The target is a DEAD/DEAH box helicase from Actinomycetes.

Target sequence: MSTVLSIEMDDNHRARYVKQLERERQEVLGLIQDPDGNKISILASLTRLRRLAIDPGLLDDGGPPATKTQVLLEHLDTLIPAGHQVLVFSQFTSYLARIGEQLDKAKISYAYLDGSTRNRDREIQSFKSGEKPVFLISLKAGGVGLTLIEADYVFVMDPWWNPAAEEQAIDRAHRIGQDKHVHVYRMASTGSIEEKVVALQERKRGFAELIDSGSGAPITADDIRALLE

Starting binder sequence: MMTREEEIEYLARVFRRSEPGLTEEEARLRGEFMASMFEVLGITEVSQASFELLLFVVEELAGFKPGRADQYTEENLRRMLREARAYKDL

Backbone model:
Amino acid sequence: MSTVLSIEMDDNHRARYVKQLERERQEVLGLIQDPDGNKISILASLTRLRRLAIDPGLLDDGGPPATKTQVLLEHLDTLIPAGHQVLVFSQFTSYLARIGEQLDKAKISYAYLDGSTRNRDREIQSFKSGEKPVFLISLKAGGVGLTLIEADYVFVMDPWWNPAAEEQAIDRAHRIGQDKHVHVYRMASTGSIEEKVVALQERKRGFAELIDSGSGAPITADDIRALLE
Amino acid sequence: MMTREEEIEYLARVFRRSEPGLTEEEARLRGEFMASMFEVLGITEVSQASFELLLFVVEELAGFKPGRADQYTEENLRRMLREARAYKDL
Repeated sequence: MSTVLSIEMDDNHRARYVKQLERERQEVLGLIQDPDGNKISILASLTRLRRLAIDPGLLDDGGPPATKTQVLLEHLDTLIPAGHQVLVFSQFTSYLARIGEQLDKAKISYAYLDGSTRNRDREIQSFKSGEKPVFLISLKAGGVGLTLIEADYVFVMDPWWNPAAEEQAIDRAHRIGQDKHVHVYRMASTGSIEEKVVALQERKRGFAELIDSGSGAPITADDIRALLE
Repeated sequence: MMTREEEIEYLARVFRRSEPGLTEEEARLRGEFMASMFEVLGITEVSQASFELLLFVVEELAGFKPGRADQYTEENLRRMLREARAYKDL
């Protein structure tokens, strides 16, 4: 029960994204002539585009919530009063922080977990008990087995380059394969690099294969150009 | 073969080109953070770093906002090192 939600950027967000995309496209296409020597530069450019596609506020110091966040809040406005418990994943802790700000404004309590969380057991129990209906979780925090069968809904706010690691993090946070009905929503901004990342996930071809193909196979210009279309 | 200072200057140029709002100080601090991470993890060449580690480091540094050099603290470096160790064995 997994659905991809295609999210339209508003006009201001799209204009900012397109402007940055043009700049990064010029830089990255020059860099792919020596992908091993330029690996860090390529990753830096692609990361900035991904963060901008998610939420311009990640690059600016603040600003209104992104459309993805607004869509999440609309779902929560229905799910929480109905007694559901919700997991929210992102690989960007800065994005989780901005989501938390919106939850605070809406007076929605939440548990939080990332790789640096000191009281992991306390955060986990606050969600399992039902005290906190929302759990914001960094995808990178999946080093410890989590079993959160209390969750009915899972939101993955951004696609991850490594589809297997994404699936494992979700599976560890919520045990799948039983009769329980769990809804997984994966959000991707339409017309952005996020759609290209989803396409790579569907082909089971991670970005690592594009960059780390090593001496054996050249990284195709078409693959990198597709990410920047 | 690059010295540590040359590596930091190279990385600083990479970050400054990628983010026009960074000052030279901030770009250098990003370079210092990445070089320090590699040193502590025993990584002598970028080719030895896994894709997941490189992506983690780049994404964490991208989370530091331009104009905010005060974010480059020893506390943040230690946090990043603690998280990054999970990727050393990948």

Every structure and effect on binding described here is a computer prediction, not a measurement.

The first variant is S18L/E19Y. Both original binder residues engage target Arg48, Ser18 through a backbone hydrogen bond and Glu19 through a salt bridge. By the model, this variant is far less likely to bind than the starting design, which remains the incumbent, or best design so far. No reliable pose emerges. Tyrosine cannot replace the negative charge, a plausible cost, though the leucine may also contribute.

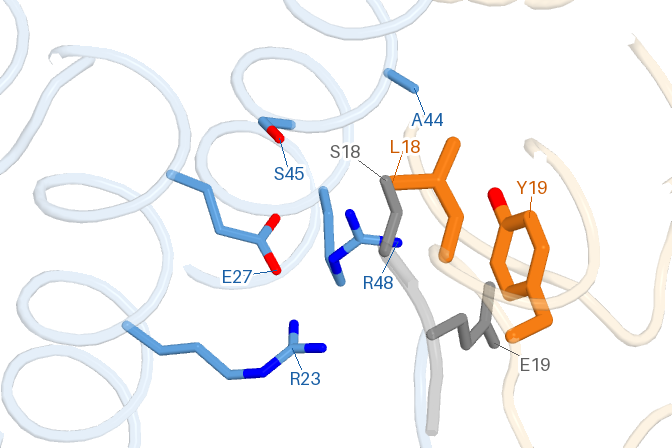
S18L/E19Y overlaid on the earlier pose near Glu27 and Arg48, with old side chains gray, new ones orange and target residues blue. Dashes in these pictures mark polar contacts in a single prediction; the text follows the consensus of the predictions, so the two can differ.

Next comes R17A/S18W/A62Y. In binder helix 1, Arg17 grazes target Glu27 and Ser18 bonds to target Arg48, while Ala62 in helix 3 makes a backbone hydrogen bond to target Arg51. Predicted binding becomes much less likely, and the model cannot place the binder with confidence. Large aromatic rings may not fit where small residues approach the target so closely.

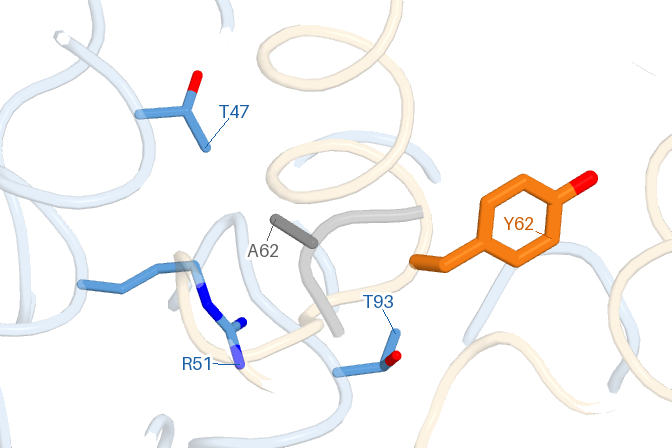
A62Y overlaid on the earlier pose, beside target Thr47, Arg51 and Thr93.

F56Q/R79L replaces binder Phe56, which rests against target Lys140, and Arg79 in binder helix 4, which meets target Ser116. The model rates the pair far less likely to bind. With no dependable pose to inspect, the loss of either packing contact is only a possible explanation.

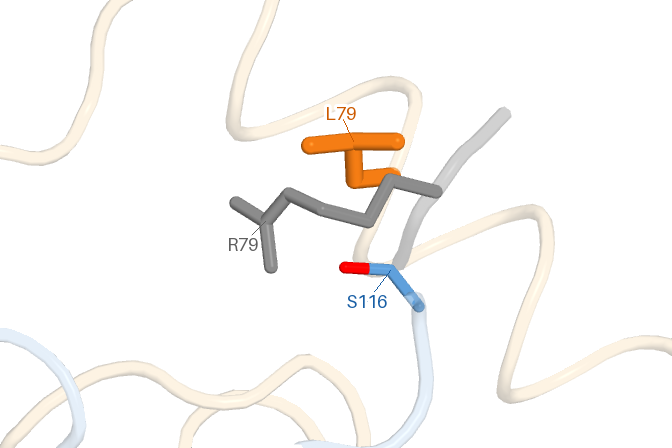
R79L overlaid on the earlier pose, beside target Ser116.

V46I/L55E alters the binder's loop residue Val46, on target Ile40, and its helix 3 residue Leu55, on target Trp161. This variant is less likely to bind, by the model. Ile46 keeps its contact, while Glu55 touches target Leu43, hydrogen-bonds to Trp161 and forms a salt bridge with Arg50. However, binder Val58 and Glu59 lose their packing against target Ala44 and Thr47. Removing water from a charge among hydrophobic neighbors may cost more than the new bonds repay.

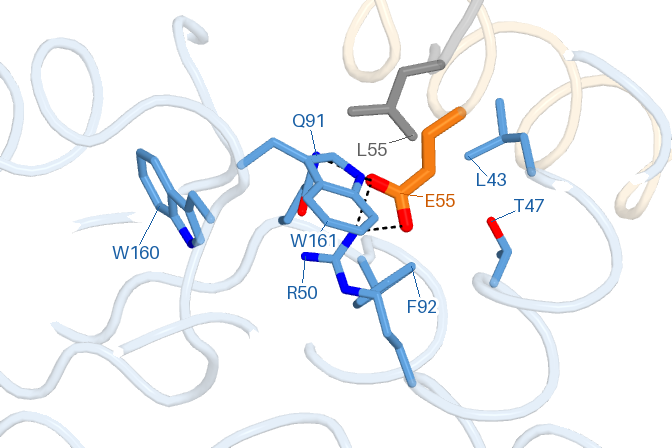
L55E among target Leu43, Arg50, Trp160 and Trp161.

In F51M/P66F, the binder gives up Phe51, which lies against target Leu43 and Trp161, and Pro66, a loop residue with no lasting contact. Binding is computed to be far less likely, and the placement is uncertain. Losing the aromatic packing could be responsible, as could losing proline's restraint on the loop.

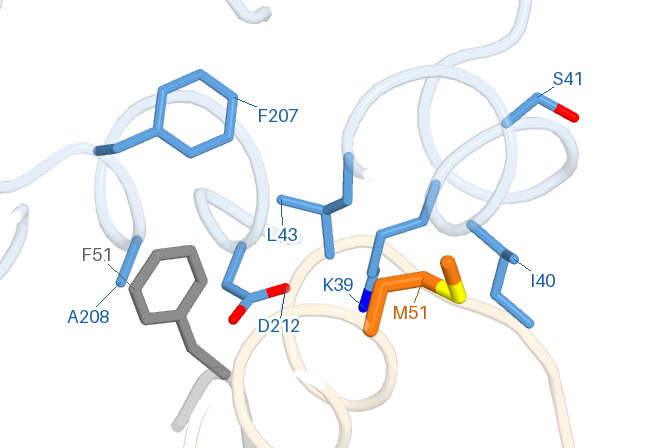
F51M overlaid on the earlier pose, near target Lys39, Ile40 and Leu43.

V14A/L54F shrinks binder Val14, which contacts target Ile40 and Ser41, and enlarges binder Leu54, which contacts target Lys39. The result is much less likely to bind in the model, which finds no convincing pose. A gap on one side of this target stretch, or crowding on the other, might spoil the fit.

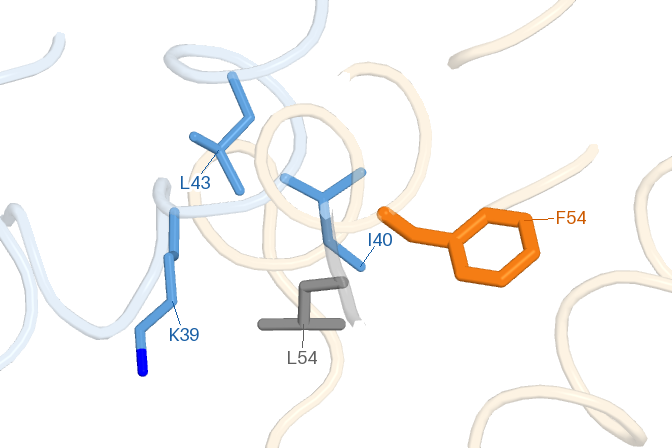
L54F overlaid on the earlier pose, near target Lys39, Ile40 and Leu43.

L55A/K65L changes binder Leu55, on target Trp161, and the binder's loop residue Lys65, which forms a salt bridge with target Asp61. By the model, this variant is more likely to bind, and it becomes the incumbent. Ala55 only brushes target Leu43 and Trp161, and Leu65 still touches Asp61. Binder Glu52 now reaches target Asn162 and binder Arg82 bonds to the backbone of target Gly115, although binder Glu59 loses its bridge to target Lys140. A smaller residue at 55 may let the binder settle differently, but neither substitution is tested alone.

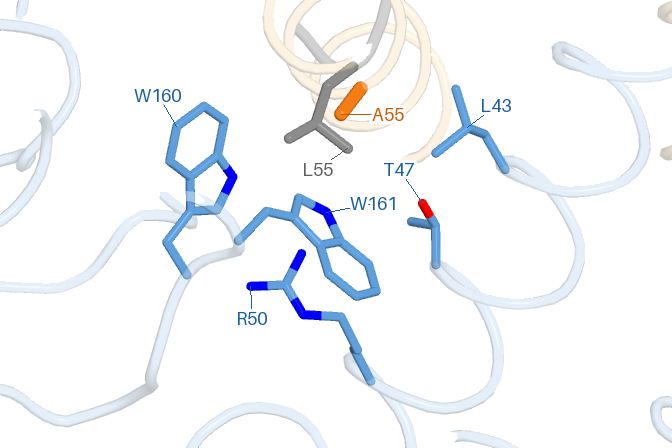
L55A facing target Leu43, Arg50, Trp160 and Trp161.

L11I/L90V exchanges two binder leucines: Leu11 lightly touches target Ile40, and the terminal Leu90 lies on target Ala165 and Gln168. The predicted likelihood of binding is about the same, so the incumbent stays. Ile11 keeps the faint contact, Val90 has no stable partner, and binder Glu52 loses a hydrogen bond to target Asn162. The terminal packing therefore seems dispensable.

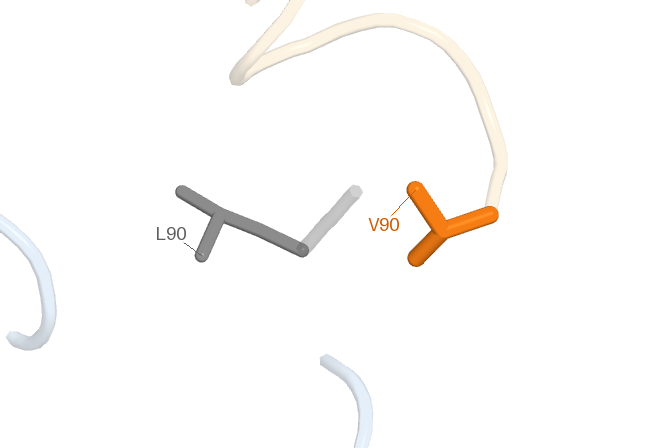
L90V with the old binder overlaid on the new pose and no target residue close enough to draw.

S18Y/E52L/E59K involves binder Ser18, at target Arg48, and two glutamates of helix 3. Glu52 contacts target Trp160 and Asn162, while Glu59 pairs with target Arg50 and hydrogen-bonds to Trp160 and Trp161. The model finds binding far less likely and offers no trustworthy pose. A lysine facing Arg50 should be repelled, though the other substitutions could share the blame.

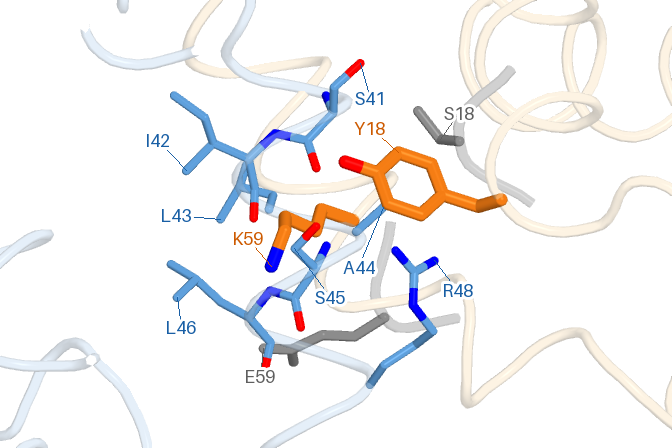
S18Y/E59K overlaid on the earlier pose, with target Ser41, Leu43, Ala44 and Arg48.

F51D/E83R acts on two binder helices. Phe51 sits against target Leu43, Trp161 and Ile219, and Glu83 against target Gly115, Lys140 and Ala141. The variant is predicted to be more likely to bind, and both substitutions carry forward. Asp51 forms a salt bridge with target Lys39 and bonds to the Ile219 backbone. Arg83 lies along the target loop from Asp114 to Ser116, pairing with Asp114, and binder Glu59 regains its bridge to target Lys140. Each new charge finds an opposite one, so either or both may explain the gain.

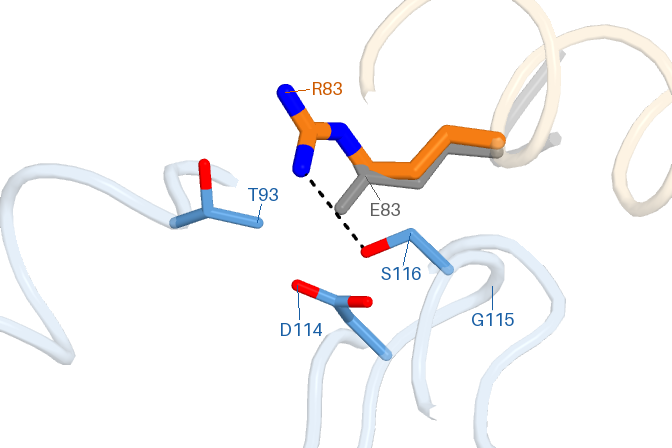
E83R by target Asp114, Gly115 and Ser116, with the old binder overlaid on the new pose.

L54Y/L65I/R68D replaces binder Leu54, on target Lys39, and two binder loop residues: Leu65, on target Leu59 and Asp61, and Arg68, paired with that same aspartate. Modelled binding is much less likely, with no well-defined pose. Turning attraction to Asp61 into repulsion is a reasonable suspect, as is the added bulk at 54.

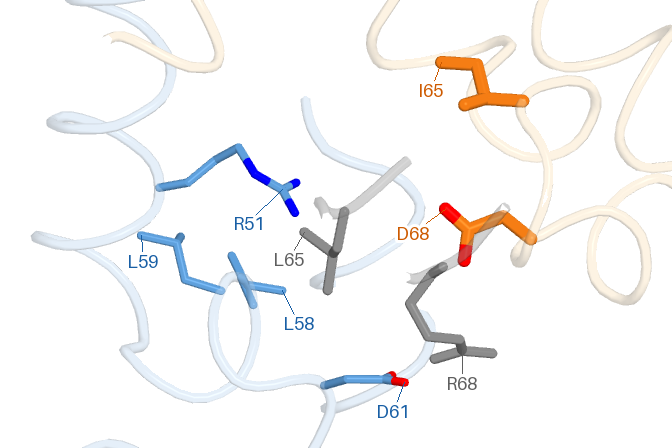
L65I/R68D overlaid on the earlier pose, near target Arg51, Leu59 and Asp61.

In Y10H/L11I/R82D, binder Tyr10 and Leu11 start out skimming target Gly37 and Ile40, while binder Arg82 bonds to the backbone of target Ser116, close to the like-charged Arg118. The model makes this variant far less likely to bind. His10 has no steady contact, Asp82 touches Ser116 without the hydrogen bond, and binder Glu59 loses its bridge to target Lys140. These losses may outweigh any relief of repulsion. Since L11I appeared harmless earlier, suspicion falls on the other two substitutions.

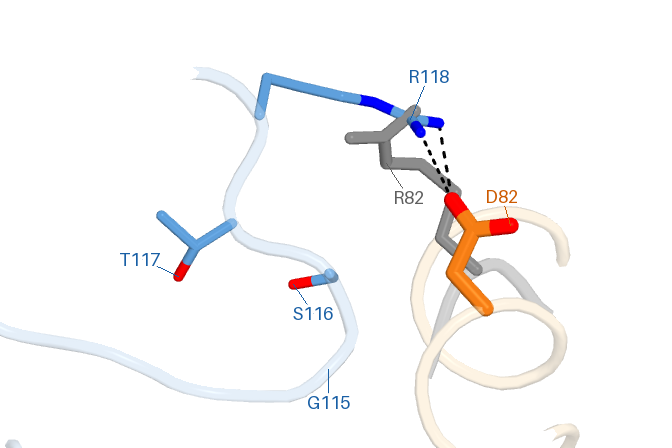
R82D alongside target Gly115, Ser116 and Arg118.

S18E/R85E places glutamates at binder Ser18, which contacts target Ser41 and Arg48, and binder Arg85, which has no regular partner on the target. Binding is far less likely, according to the model. Glu18 adds a hydrogen bond to Ser41 and a salt bridge to Arg48, but approaches the negative target Glu27. Binder Phe56 and Glu59 also lose contacts with target Lys140, so local gains may be offset elsewhere. Glu85 remains unengaged.

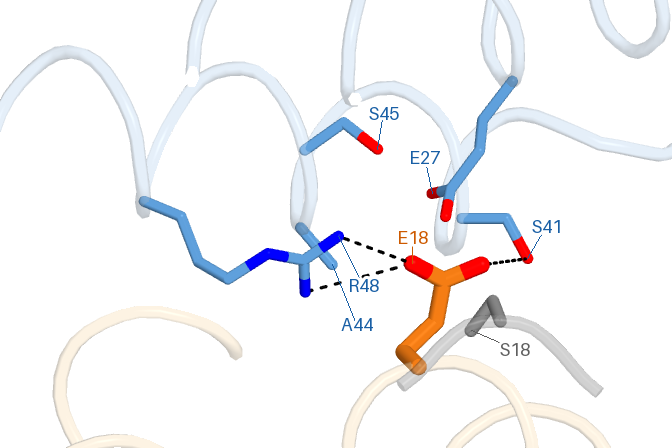
S18E among target Glu27, Ser41, Ala44 and Arg48.

E7T/S18E combines the same replacement of binder Ser18, at target Ser41 and Arg48, with a change to binder Glu7, which makes no consistent contact. This too is computed to be much less likely to bind. Thr7 stays off the target. Glu18 pairs with Arg48 near target Glu27, but binder Glu19 loses its own bridge to Arg48, and binder Phe56 leaves target Lys140. The adjacent glutamates may be competing for one arginine in this pose.

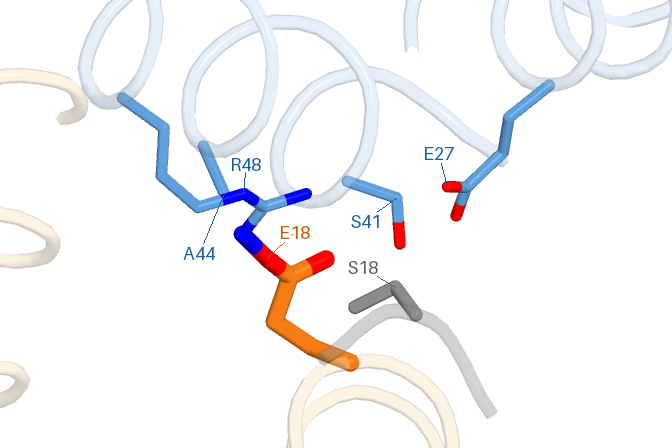
S18E with target Glu27, Ser41 and Arg48.

S18E/D51W/L53A again changes binder Ser18, at target Ser41 and Arg48, along with binder Asp51, bonded to target Lys39 and Ile219, and binder Leu53, which lacks a steady contact. By the model, this variant is more likely to bind, and it takes over as incumbent. Trp51 nestles among target Pro35, Lys39, Ile42, Leu43 and Ile224, while binder Ser47 and Ala49 gain backbone hydrogen bonds to Lys39. Glu18 bonds to Ser41 and shares Arg48 with binder Glu19. Filling a largely hydrophobic patch with tryptophan is the likeliest explanation, given how other S18E variants fare, but the three effects are not separated.

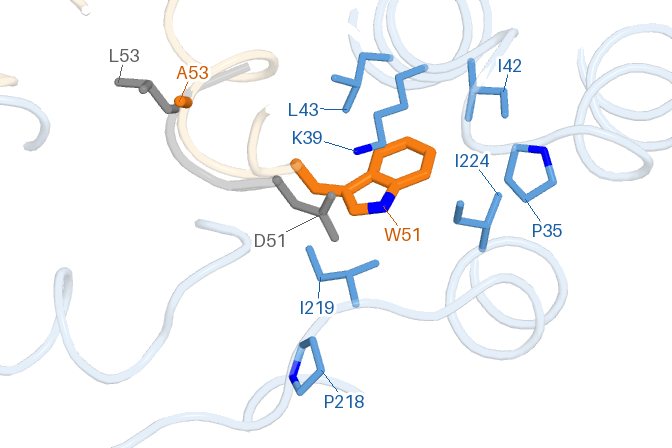
D51W/L53A with target Pro35, Lys39, Ile42, Leu43 and Ile224.

F38Q/A62V/L90A alters binder Ala62, which packs against and hydrogen-bonds to target Arg51, and two binder residues with only glancing contacts: Phe38, at target Ile40, and Leu90, at target Lys140, Ala141 and Val144. Predicted binding becomes far less likely. Val62 meets target Thr47 instead of Arg51, and neither Gln38 nor Ala90 holds a contact. Branched valine may be too large for the site, and glutamine might disturb the binder's own packing.

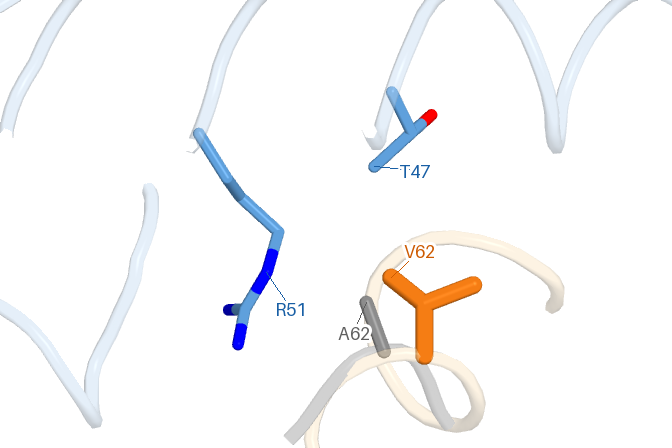
A62V beside target Thr47 and Arg51.

W51D/E60V takes binder Trp51 out of the patch around target Ile42 and Leu43 and removes binder Glu60, which pairs with target Lys140. The model judges the variant much less likely to bind and cannot settle on a pose. Asp51 belongs to an earlier incumbent, so aspartate is evidently tolerable there. The cost more plausibly lies in surrendering the tryptophan's packing, the salt bridge, or both.

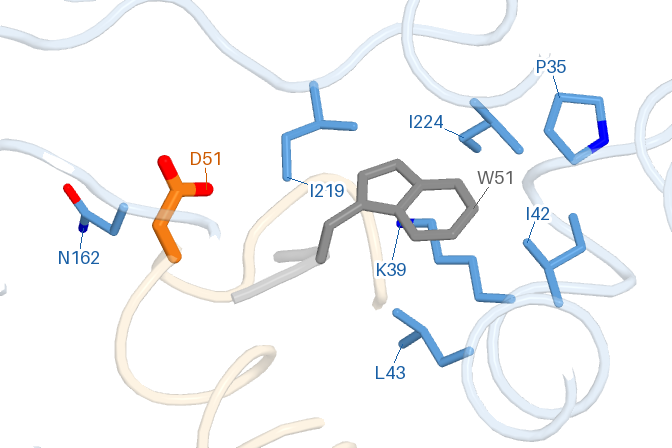
W51D overlaid on the earlier pose, among target Pro35, Lys39, Ile42, Leu43 and Ile224.

V46S/R68D changes two binder loop residues, Val46 on target Ile40 and Arg68 paired with target Asp61. It is far less likely to bind, by the model, and yields no reliable placement. Serine offers less hydrophobic surface to Ile40 and aspartate should repel Asp61, so either could account for the decline.

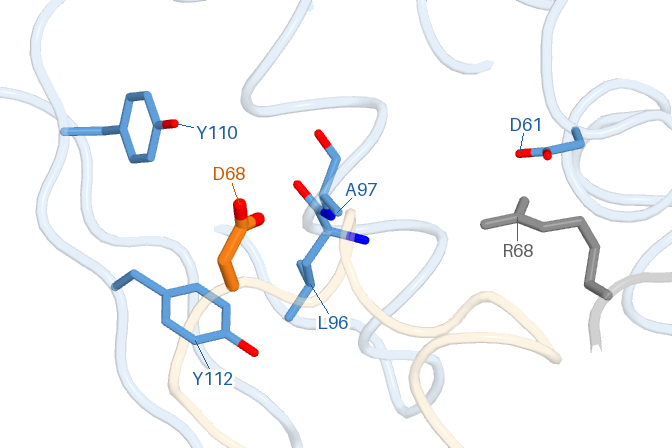
R68D overlaid on the earlier pose, with target Asp61, Leu96 and Tyr110.

The best design overall carries S18E/F51W/L53A/L55A/K65L/E83R relative to the start. By the model it is far more likely to bind than the starting design, and its interface is predicted with confidence.

Its sequence is: MMTREEEIEYLARVFRREEPGLTEEEARLRGEFMASMFEVLGITEVSQASWEALAFVVEELAGFLPGRADQYTEENLRRMLRRARAYKDL

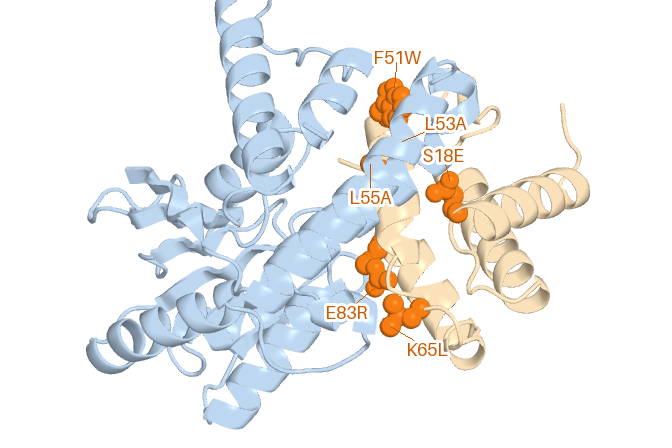
The final complex, with the target pale blue, the binder pale orange and side chains that differ from the start as orange spheres.

For this target, the predictions favor hydrophobic packing on the stretch from Pro35 to Ala44, supported by matched charges. Binder Val14, Met34 and Val46 gather around target Ile40. Binder helix 3 supplies a large aromatic at 51, aliphatic side chains at 54 and 58, and small alanines at 55 and 62. Acidic binder residues suit the target's basic ones: Glu19 at Arg48, Glu59 at Arg50 and Lys140, and Glu60 at Lys140. Binder arginines at 68 and 83 answer target Asp61 and Asp114, and another at 82 bonds to the backbone of target Ser116. Binder position 65 accepts leucine, and position 18 accepts serine or, in one combination, glutamate.

The predictions disfavor variants with bulky hydrophobic residues at binder position 18, aromatics at 54, glutamate at 55, larger residues at 62, or reversed charges at 59, 68 and 82. Because every variant combines substitutions, these preferences are inferences, and a new salt bridge is best judged by what happens across the rest of the modelled interface.